Tuning a nanobody against 5-formyltetrahydrofolate cyclo-ligase

The target is 5-formyltetrahydrofolate cyclo-ligase, an enzyme of folate metabolism from Mycoplasma genitalium. The site spans helices, strands and loops, and mixes hydrophobic side chains with polar and charged ones.

Target sequence: MVDKNSLRKLMLLKRAELNDLEKSHLDQKINQKLMAFLITRPTIKNLALYIPIKNEVAFLDNFLDFLKLNKITSCFPSIVDQFNMKFIDQNNNEINPNDIDCFFIPLLAFNKANHRIGFGKGYYDRYLSLTSKKQLKIGIAYDFQYAEFTNDPWDYQLDLIICNG

Starting nanobody: QVQLVETGGGLVQPGGSLRLSCTASGFTFFIKQMNWVRQAPGKGLEWLSGIDPRGGETYYVDSVKGRFTISRDNAKNTLYLQMNSLQPDDTAVYFCARSRYHSSNRIDGLDYWGQGTQVTVSS

The two are predicted to dock like this:
């Protein structure tokens, strides 16, 4: 059985080893796929992004400009306490979970069943339990973050993983 | 269009303090690492300090640790540099700059720059 903490450490190391040129190339590929995904789904008007940390896939300026051009409102996670988070817009207003049409979700590892391993704090799993199946949950990752692991019964299953491959 | 505007420079005596401000517009400020860079007369650019998007981690070049404090107010789209114990060799033009992708704490990782504000430390 794969140890999730060992897998977290491995994937953080692999991301940290990306140099600026490699990361720029991979992020450009992924951001193009994010725009293509959104173009085919014009009903997505409220989009939850994340704030990249520890070499997570970045949202590039052309992608953010694309959101404005297509009138897609973005919101970002904010930690409420040691267990909970919320999503806020750029005016620091909290967004109701059910008003978000699509979530772009960061992760350290994903498997073939679209389960993810995050940092281990459970923020996304708890927040997504407040949402319905109508709201899309899309994992954002590099190809090398794929791993085989057994999910827990309570882990939230994502609808799709968008990566550079 | 991305704009970064520095204010707060001026003339100060050795040992004095100044607080620089940088007002950002044209991009989503709170998802970007922000940085301070300076250029002393006749010298190259020197990266001084950086701050994570949420202010959780700060970074400094050794020569300013303990004297300079970087901070940000994401509600006001403003970056700050508190400079204490200023010395004549701190005389420079100070620039606010945005990181392209992630913190590299290097000049070549910065994609947008302000016009700079002059700081002069002289008796």
């Amino acid at each position: 059985m794969v140890d999730k903490n060992s897998l977290r450490k491995l994937m953080l190391l692999k991301r940290a080893e990306l140099n600026d040129l490699e990361k720029s190339h991979l992020d450009q590929k992924i951001n193009q796929k994010l725009m293509a995904f959104l173009i085919t789904r014009p009903t997505i008007k409220n989009l939850a992004l994340y704030i990249p940390i520890k070499n997570e896939v970045a949202f590039l300026d052309n992608f953010l400009d694309f959101l404005k051009l297509n009138k897609i409102t973005s919101c970002f996670p904010s930690i409420v306490d040691q267990f909970n988070m919320k999503f806020i817009d750029q005016n620091n207003n909290e967004i109701n979970p059910n008003d978000i049409d699509c979530f772009f979700i960061p992760l350290l590892a994903f498997n073939k069943a679209n389960h993810r391993i995050g940092f281990g704090k459970g923020y996304y799993d708890r927040y997504l339990s407040l949402t319905s199946k109508k709201q899309l949950k899309i994992g954002i990752a590099y190809d090398f973050q794929y791993a085989e692991f057994t999910n827990d019964p309570w882990d939230y299953q994502l609808d799709l993983i968008i990566c550079n491959g | 269009q991305v704009q970064l505007v520095e204010t707060g420079g001026g003339l100060v005596q050795p040992g004095g303090s100044l607080r620089l401000s940088c007002t950002a517009s044209g991009f989503t400020f709170f998802i970007k690492q922000m940085n301070w860079v300076r250029q002393a007369p006749g010298k190259g650019l020197e990266w001084l300090s950086g701050i994570d998007p949420r202010g959780g981690e700060t970074y400094y070049v050794d020569s300013v640790k303990g004297r300079f404090t970087i901070s940000r107010d994401n509600a006001k789209n403003t970056l700050y540099l508190q400079m204490n114990s200023l010395q004549p060799d701190d005389t420079a033009v100070y620039f606010c700059a945005r990181s392209r992708y992630h913190s590299s704490n290097r000049i070549d990782g910065l994609d947008y720059w302000g016009q700079g504000t002059q700081v002069t430390v002289s008796s």

Residues are numbered sequentially along each chain, not by an antibody scheme. Every mutation is in the binder, whose binding loops are CDR1, CDR2 and CDR3, and the parent sequence is the best design so far. All structures and effects on binding come from computation, not from experiment.

1. Is p.Phe30Met predicted to bind better or worse than the starting nanobody, whose CDR1 Phe30 rests against target Ile51, Phe76 and Gln90? Better; predicted binding improves. Met30 keeps target Phe76 and trades the other partners for Ile88. A flexible hydrophobic chain may fit this surface more easily than a rigid ring. This candidate becomes the parent sequence.

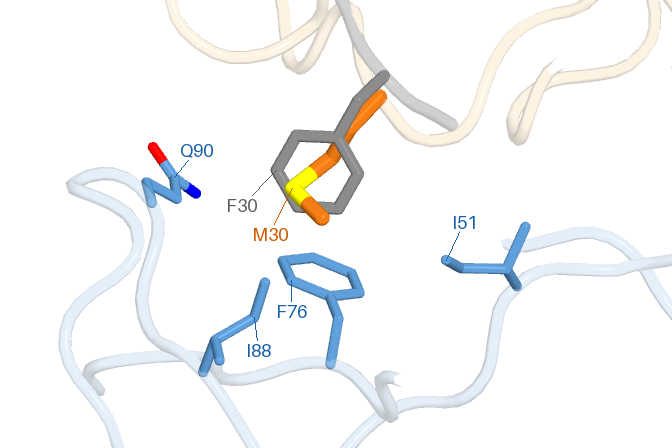
The p.Phe30Met site, with the old side chain gray, the new one orange, and target Ile51, Phe76, Ile88 and Gln90 blue. Each close-up shows one of several predicted models, with close polar atoms joined by dashes; the text counts only contacts that most of the models share.

2. Does p.Thr28Ile, which replaces a CDR1 threonine touching target Phe76, raise predicted binding? It does. Ile28 keeps that contact and also reaches target Leu64 and Gln90, while binder Glu57 gains a salt bridge to target Lys54. Isoleucine branches like threonine but is larger and nonpolar, so it probably covers this hydrophobic patch more fully. The parent sequence now carries Ile28 and Met30.

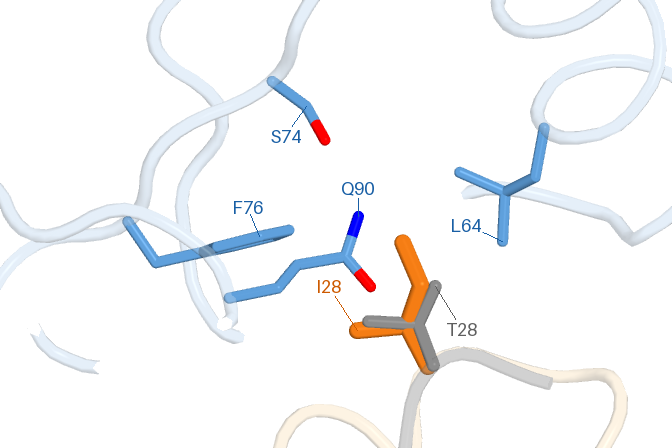
The p.Thr28Ile site with target Leu64, Ser74, Phe76 and Gln90.

3. Would p.Ile28Tyr/p.Pro53Gly/p.Tyr101Phe be expected to raise or lower binding? Binder Ile28 meets target Leu64, Phe76 and Gln90; CDR2 Pro53 meets target Ile51; and CDR3 Tyr101 lies against target Lys23, Ser24, Asp27 and Ala58, hydrogen-bonding to Ser24. Binding would likely be unchanged, so the parent sequence stays. Tyr28 adds target Lys68 and a hydrogen bond to Ser74, Gly53 only grazes target Ile51, and Phe101 keeps target Lys23 and Ser24 without the hydrogen bond. Gains and losses may cancel.

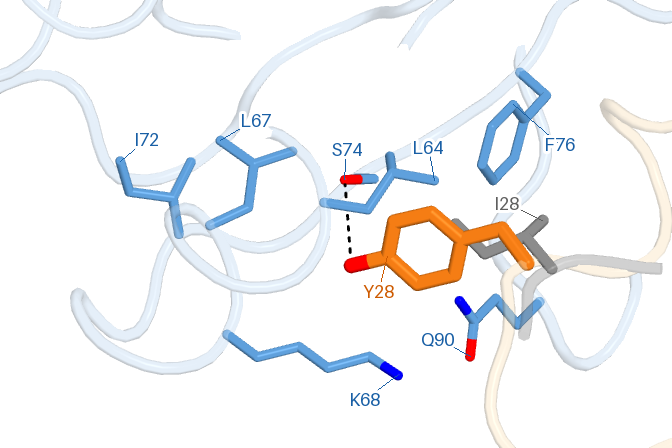
The p.Ile28Tyr site with target Leu64, Lys68, Ser74, Phe76 and Gln90.

4. Does p.Ile28Tyr alone, replacing the isoleucine against target Leu64, Phe76 and Gln90, make predicted binding better or worse? Slightly worse, and it is not kept. Tyr28 retains those partners, reaches target Lys68 and hydrogen-bonds to Ser74. Elsewhere, binder His102 switches its backbone partner from target Lys54 to Pro52, and binder Arg106 loses its salt bridge to target Asp20. The bulky ring may shift the nanobody enough to outweigh its local gains.

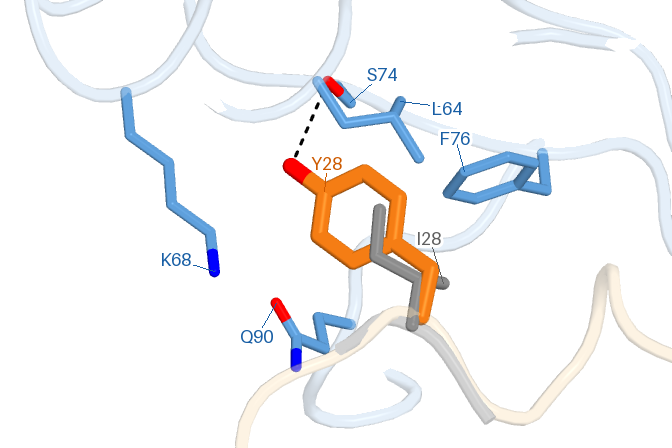
Target Leu64, Lys68, Ser74, Phe76 and Gln90 around p.Ile28Tyr.

5. Does p.Arg54Leu/p.Tyr101His/p.Arg106Asn raise modelled binding? CDR2 Arg54 touches target Ile51, binder Tyr101 covers the area around target Ser24, and CDR3 Arg106 pairs with target Asp20. Modelled binding is flat, and the parent sequence stands. Leu54 still meets target Ile51, His101 keeps only target Lys23 and Ser24, and Asn106 has no lasting partner. The salt bridge seems dispensable, although new contacts from binder Ile31 and His102 could mask a cost.

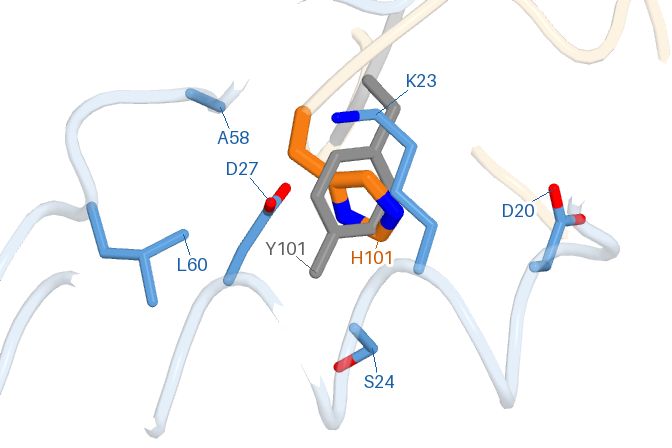
The p.Tyr101His site with target Lys23, Ser24, Asp27 and Ala58.

6. Would p.Ile31Phe/p.Arg54Trp/p.Arg106Lys be expected to raise or lower binding? CDR1 Ile31 sits among target Ile51, Pro52 and Phe76, while the arginines at 54 and 106 meet target Ile51 and Asp20, respectively. It would most likely lower binding sharply, and the candidate is dropped. The nanobody cannot be placed reliably, so there are no new contacts to interpret. Two large rings near target Ile51 might crowd the interface, but no single mutation can be blamed.

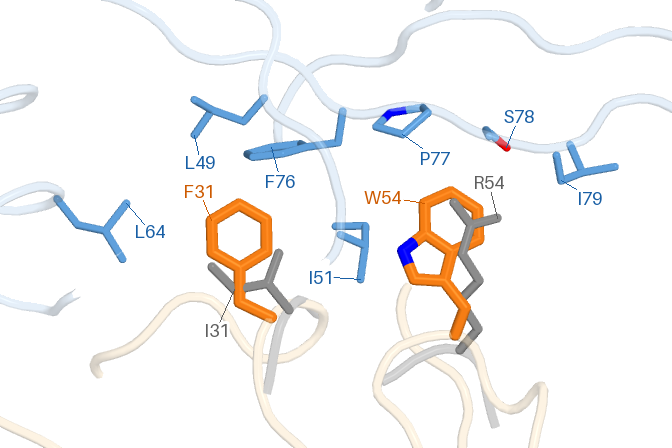
The p.Ile31Phe/p.Arg54Trp sites with target Ile51, Leu64, Phe76, Pro77 and Ile79.

7. Is p.Ile28Tyr/p.Tyr101Phe/p.Leu110Phe predicted to bind better or worse? Binder Ile28 occupies the patch at target Phe76, Tyr101 hydrogen-bonds to target Ser24, and CDR3 Leu110 has no regular target partner. Predicted binding drops, so none of these is kept. Tyr28 again bonds to target Ser74, Phe101 loses target Asp27 and the Ser24 hydrogen bond, and Phe110 finds no partner. Binder Glu57 also loses its salt bridge. The small cost of Tyr28 may be compounded by the other mutations.

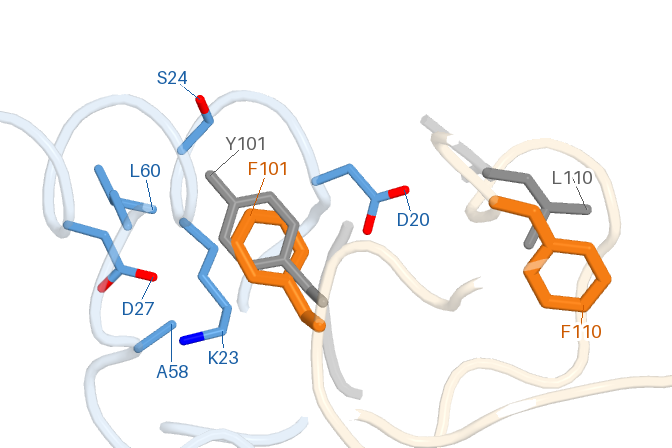
The p.Tyr101Phe/p.Leu110Phe sites with target Lys23, Ser24, Asp27 and Ala58.

8. Does p.Met30Phe/p.Gln33Ser/p.His102Tyr raise computed binding? Binder Met30 touches target Phe76, CDR1 Gln33 makes no lasting contact, and CDR3 His102 hydrogen-bonds to the backbone of target Lys54. Computed binding stays about level, leaving the parent sequence in place. Phe30 regains target Ile51, Ser33 stays unengaged, and Tyr102 lies along target Pro52, Ile53 and Lys54. Losses elsewhere, including binder Ile28 parting from target Leu64, may offset these additions.

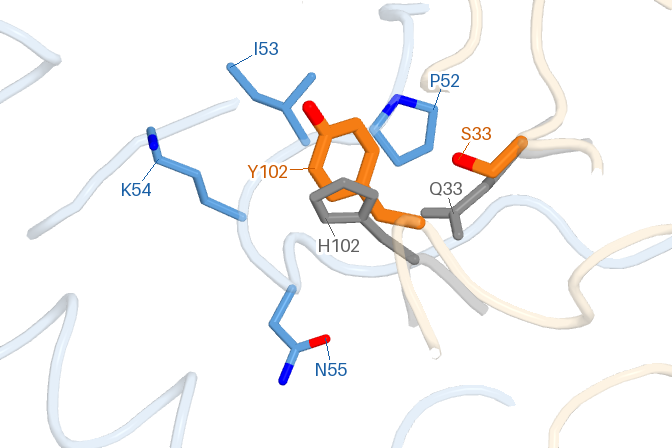
The p.Gln33Ser/p.His102Tyr sites with target Pro52, Ile53, Lys54 and Asn55.

9. Would p.Lys32Met/p.Tyr101Ser/p.Gly109Asp be expected to raise or lower binding? CDR1 Lys32 brushes target Phe59 and Asp61, binder Tyr101 lies over target Lys23 and Ser24, and CDR3 Gly109 grazes target Asp20. It would likely do neither, and is not carried forward. Met32 and Ser101 make only light contact, and Asp109 puts a negative charge near target Asp20. The contacts do not readily explain this tolerance, though a new hydrogen bond from binder Ser103 to the backbone of target Asn55 may help.

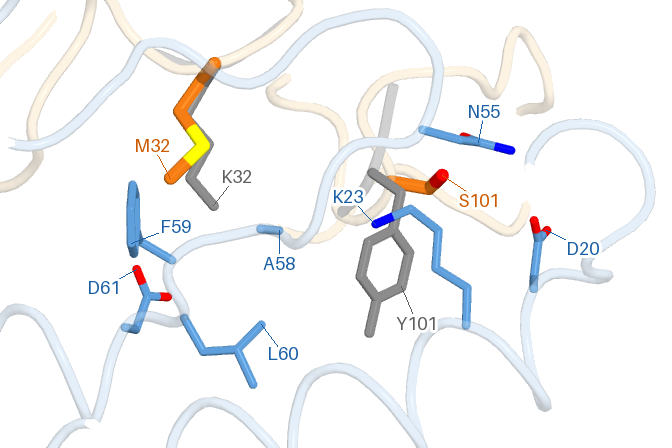
The p.Lys32Met/p.Tyr101Ser sites with target Asp20, Lys23, Asn55, Phe59 and Asp61.

10. Is predicted binding better or worse with p.His102Tyr alone, which removes the histidine bonded to the backbone of target Lys54? Neither; it is about the same, and the parent sequence remains. Tyr102 leans on target Ile53 and Lys54, but binder Glu57 loses its salt bridge, Tyr101 its hydrogen bond and Ile31 its contact with target Ile51. The larger ring appears to exchange one set of interactions for another.

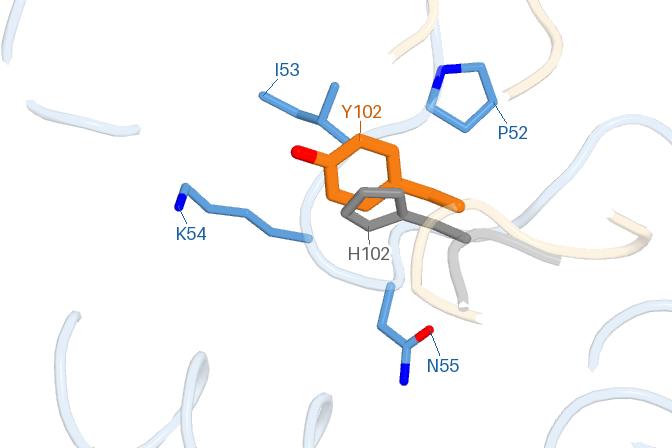
Target Pro52, Ile53, Lys54 and Asn55 around p.His102Tyr.

11. Does p.Ile28Leu/p.Glu57Trp/p.Tyr112His raise predicted binding? Binder Ile28 meets target Leu64, Phe76 and Gln90, CDR2 Glu57 pairs with target Lys54, and CDR3 Tyr112 skims target Asp61. It lowers predicted binding and is set aside. Leu28 and His112 keep the old partners, but Trp57 gives up the salt bridge without finding another contact, and binder Tyr101 leaves target Ser24. The lost charge pair may contribute, though it also disappears in candidates that come out level.

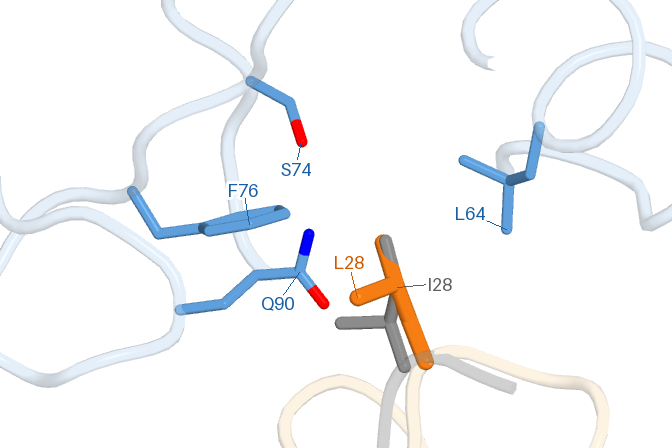
The p.Ile28Leu site with target Leu64, Ser74, Phe76 and Gln90.

12. Would p.Tyr101Arg, replacing the ring against target Lys23, Ser24, Asp27 and Ala58, be expected to raise or lower binding? Lower it, most likely, so the tyrosine stays. Arg101 leaves those partners for a salt bridge to target Asp20 and a hydrogen bond to Asn55, while binder Glu57 and His102 both lose their bonds to target Lys54. Since even serine is tolerated here in combination, the cost probably comes from the long, charged chain rearranging the interface more than from losing the ring.

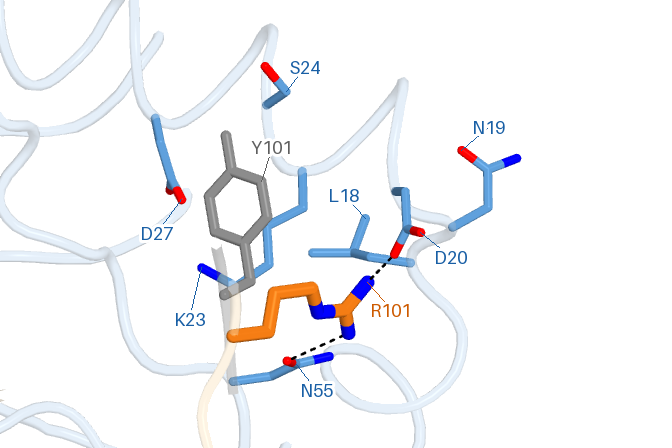
The p.Tyr101Arg site with target Asp20, Lys23, Ser24, Asp27 and Asn55.

13. Is p.Met30Leu/p.Arg54Tyr/p.His102Tyr predicted to bind better or worse? The old residues engage target Phe76, Ile51 and the Lys54 backbone, respectively. Predicted binding is worse, and the parent sequence holds. Leu30 touches target Ile51 and Phe76, and Tyr54 adds hydrogen bonds to target Ser78 and the Ile79 backbone, but Tyr102 only brushes target Asn55. Binder Glu57 and Arg106 lose their salt bridges. A ring at binder position 54 may displace neighbouring contacts, though it is never tested alone.

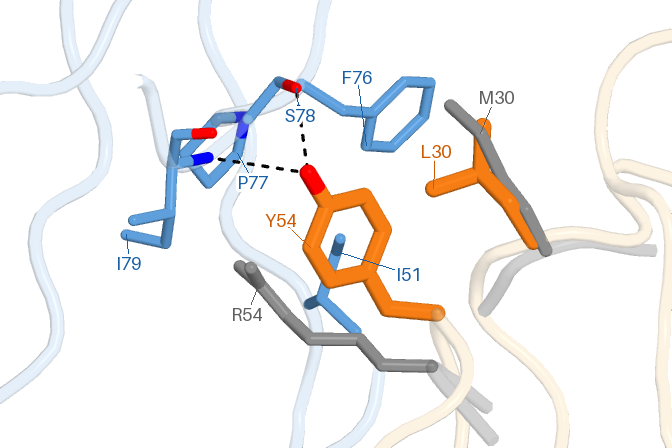
The p.Met30Leu/p.Arg54Tyr sites with target Ile51, Phe76, Ser78 and Ile79.

14. Does p.Arg54Leu alone, replacing the arginine beside target Ile51, raise modelled binding? It doesn't; the prediction is flat, and the arginine is retained. Leu54 touches the same target residue. This suggests that the position contributes mainly through its hydrocarbon portion and does not need a positive charge.

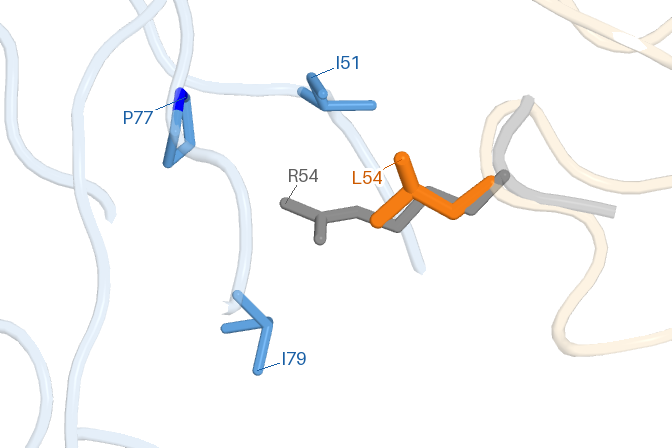
The p.Arg54Leu site with target Ile51, Pro77 and Ile79.

15. Would p.Gly56Glu/p.His102Tyr/p.Asn105Arg be expected to raise or lower binding? CDR2 Gly56 and CDR3 Asn105 have no lasting target partners, while binder His102 bonds to the backbone of target Lys54. It would most likely raise binding, and becomes the parent sequence. Tyr102 nestles against target Lys23, Pro52 and Asn55 and hydrogen-bonds to the Pro52 backbone. Binder Ile31 gains target Leu64 and binder Arg54 gains target Ile53, although Arg106 loses its salt bridge. Glu56 and Arg105 make no persistent target contact. Because Tyr102 alone is neutral, they may act indirectly, through loop shape or charge, and the credit belongs to the combination.

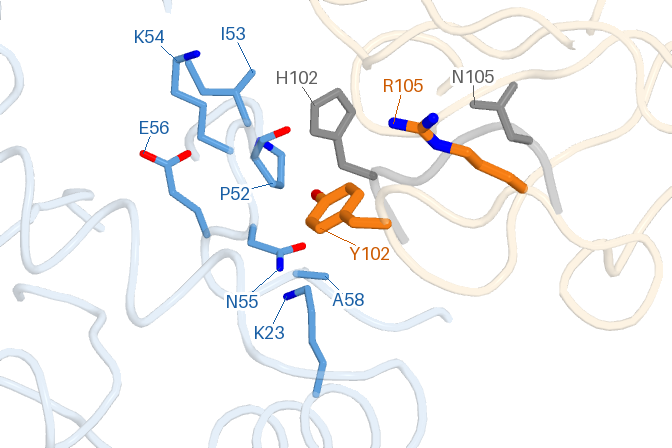
The p.His102Tyr/p.Asn105Arg sites with target Lys23, Pro52, Ile53, Lys54 and Asn55.

16. Is predicted binding better or worse with p.Ile28Thr, which restores threonine where isoleucine meets target Leu64, Phe76 and Gln90? Worse, so the isoleucine stays. Thr28 reaches only target Phe76, and the return of the salt bridge from binder Arg106 to target Asp20 does not make up the difference. As in candidate 2, hydrophobic coverage here appears to matter.

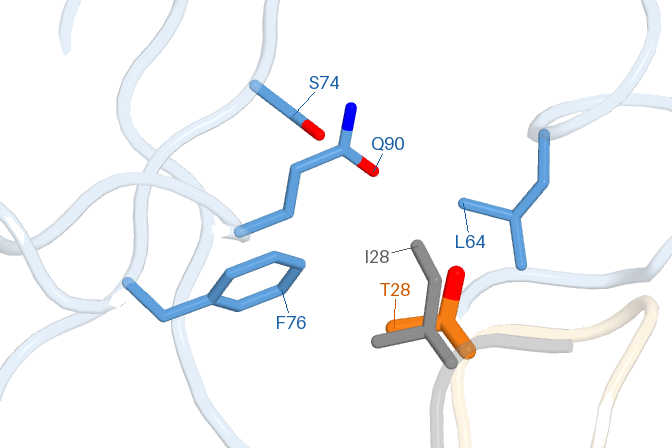
The p.Ile28Thr site with target Leu64, Ser74, Phe76 and Gln90.

The best design overall is candidate 15, which differs from the start by p.Thr28Ile/p.Phe30Met/p.Gly56Glu/p.His102Tyr/p.Asn105Arg. Its predicted binding is far better than that of the starting nanobody, and its interface is modelled with moderate confidence.

Final sequence: QVQLVETGGGLVQPGGSLRLSCTASGFIFMIKQMNWVRQAPGKGLEWLSGIDPRGEETYYVDSVKGRFTISRDNAKNTLYLQMNSLQPDDTAVYFCARSRYYSSRRIDGLDYWGQGTQVTVSS

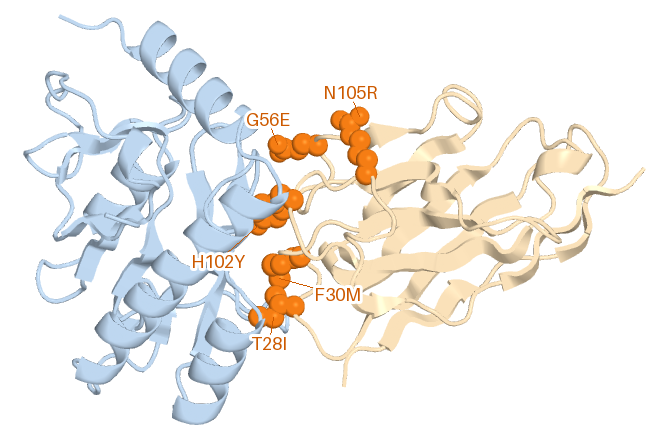
The final complex, with the target pale blue, the binder pale orange and the side chains that differ from the start as orange spheres.

Against this target, the predictions favor aliphatic CDR1 side chains over the hydrophobic surface of target Ile51, Leu64 and Phe76. Binder Ile28 and Met30 have the support of single mutations, and Ile31 sits on the same surface. In CDR3, they favor Tyr102 against target Lys23, Pro52 and Asn55 when binder Glu56 and Arg105 accompany it. Binder position 54 accepts arginine or leucine beside target Ile51, and Tyr101 sits by target Ser24, though smaller residues are tolerated there in combination. The final model also pairs binder Glu57 with target Lys54, and binder Lys32 and Arg98 with target Asp61, but none of these bridges is tested alone.

The predictions disfavor threonine and, slightly, tyrosine at binder position 28, as well as arginine at 101. Aromatic rings at 31, 54 and 57 deserve caution, although the evidence comes only from combinations. A salt bridge to target Asp20 appears optional, and a poor trade for hydrophobic fit.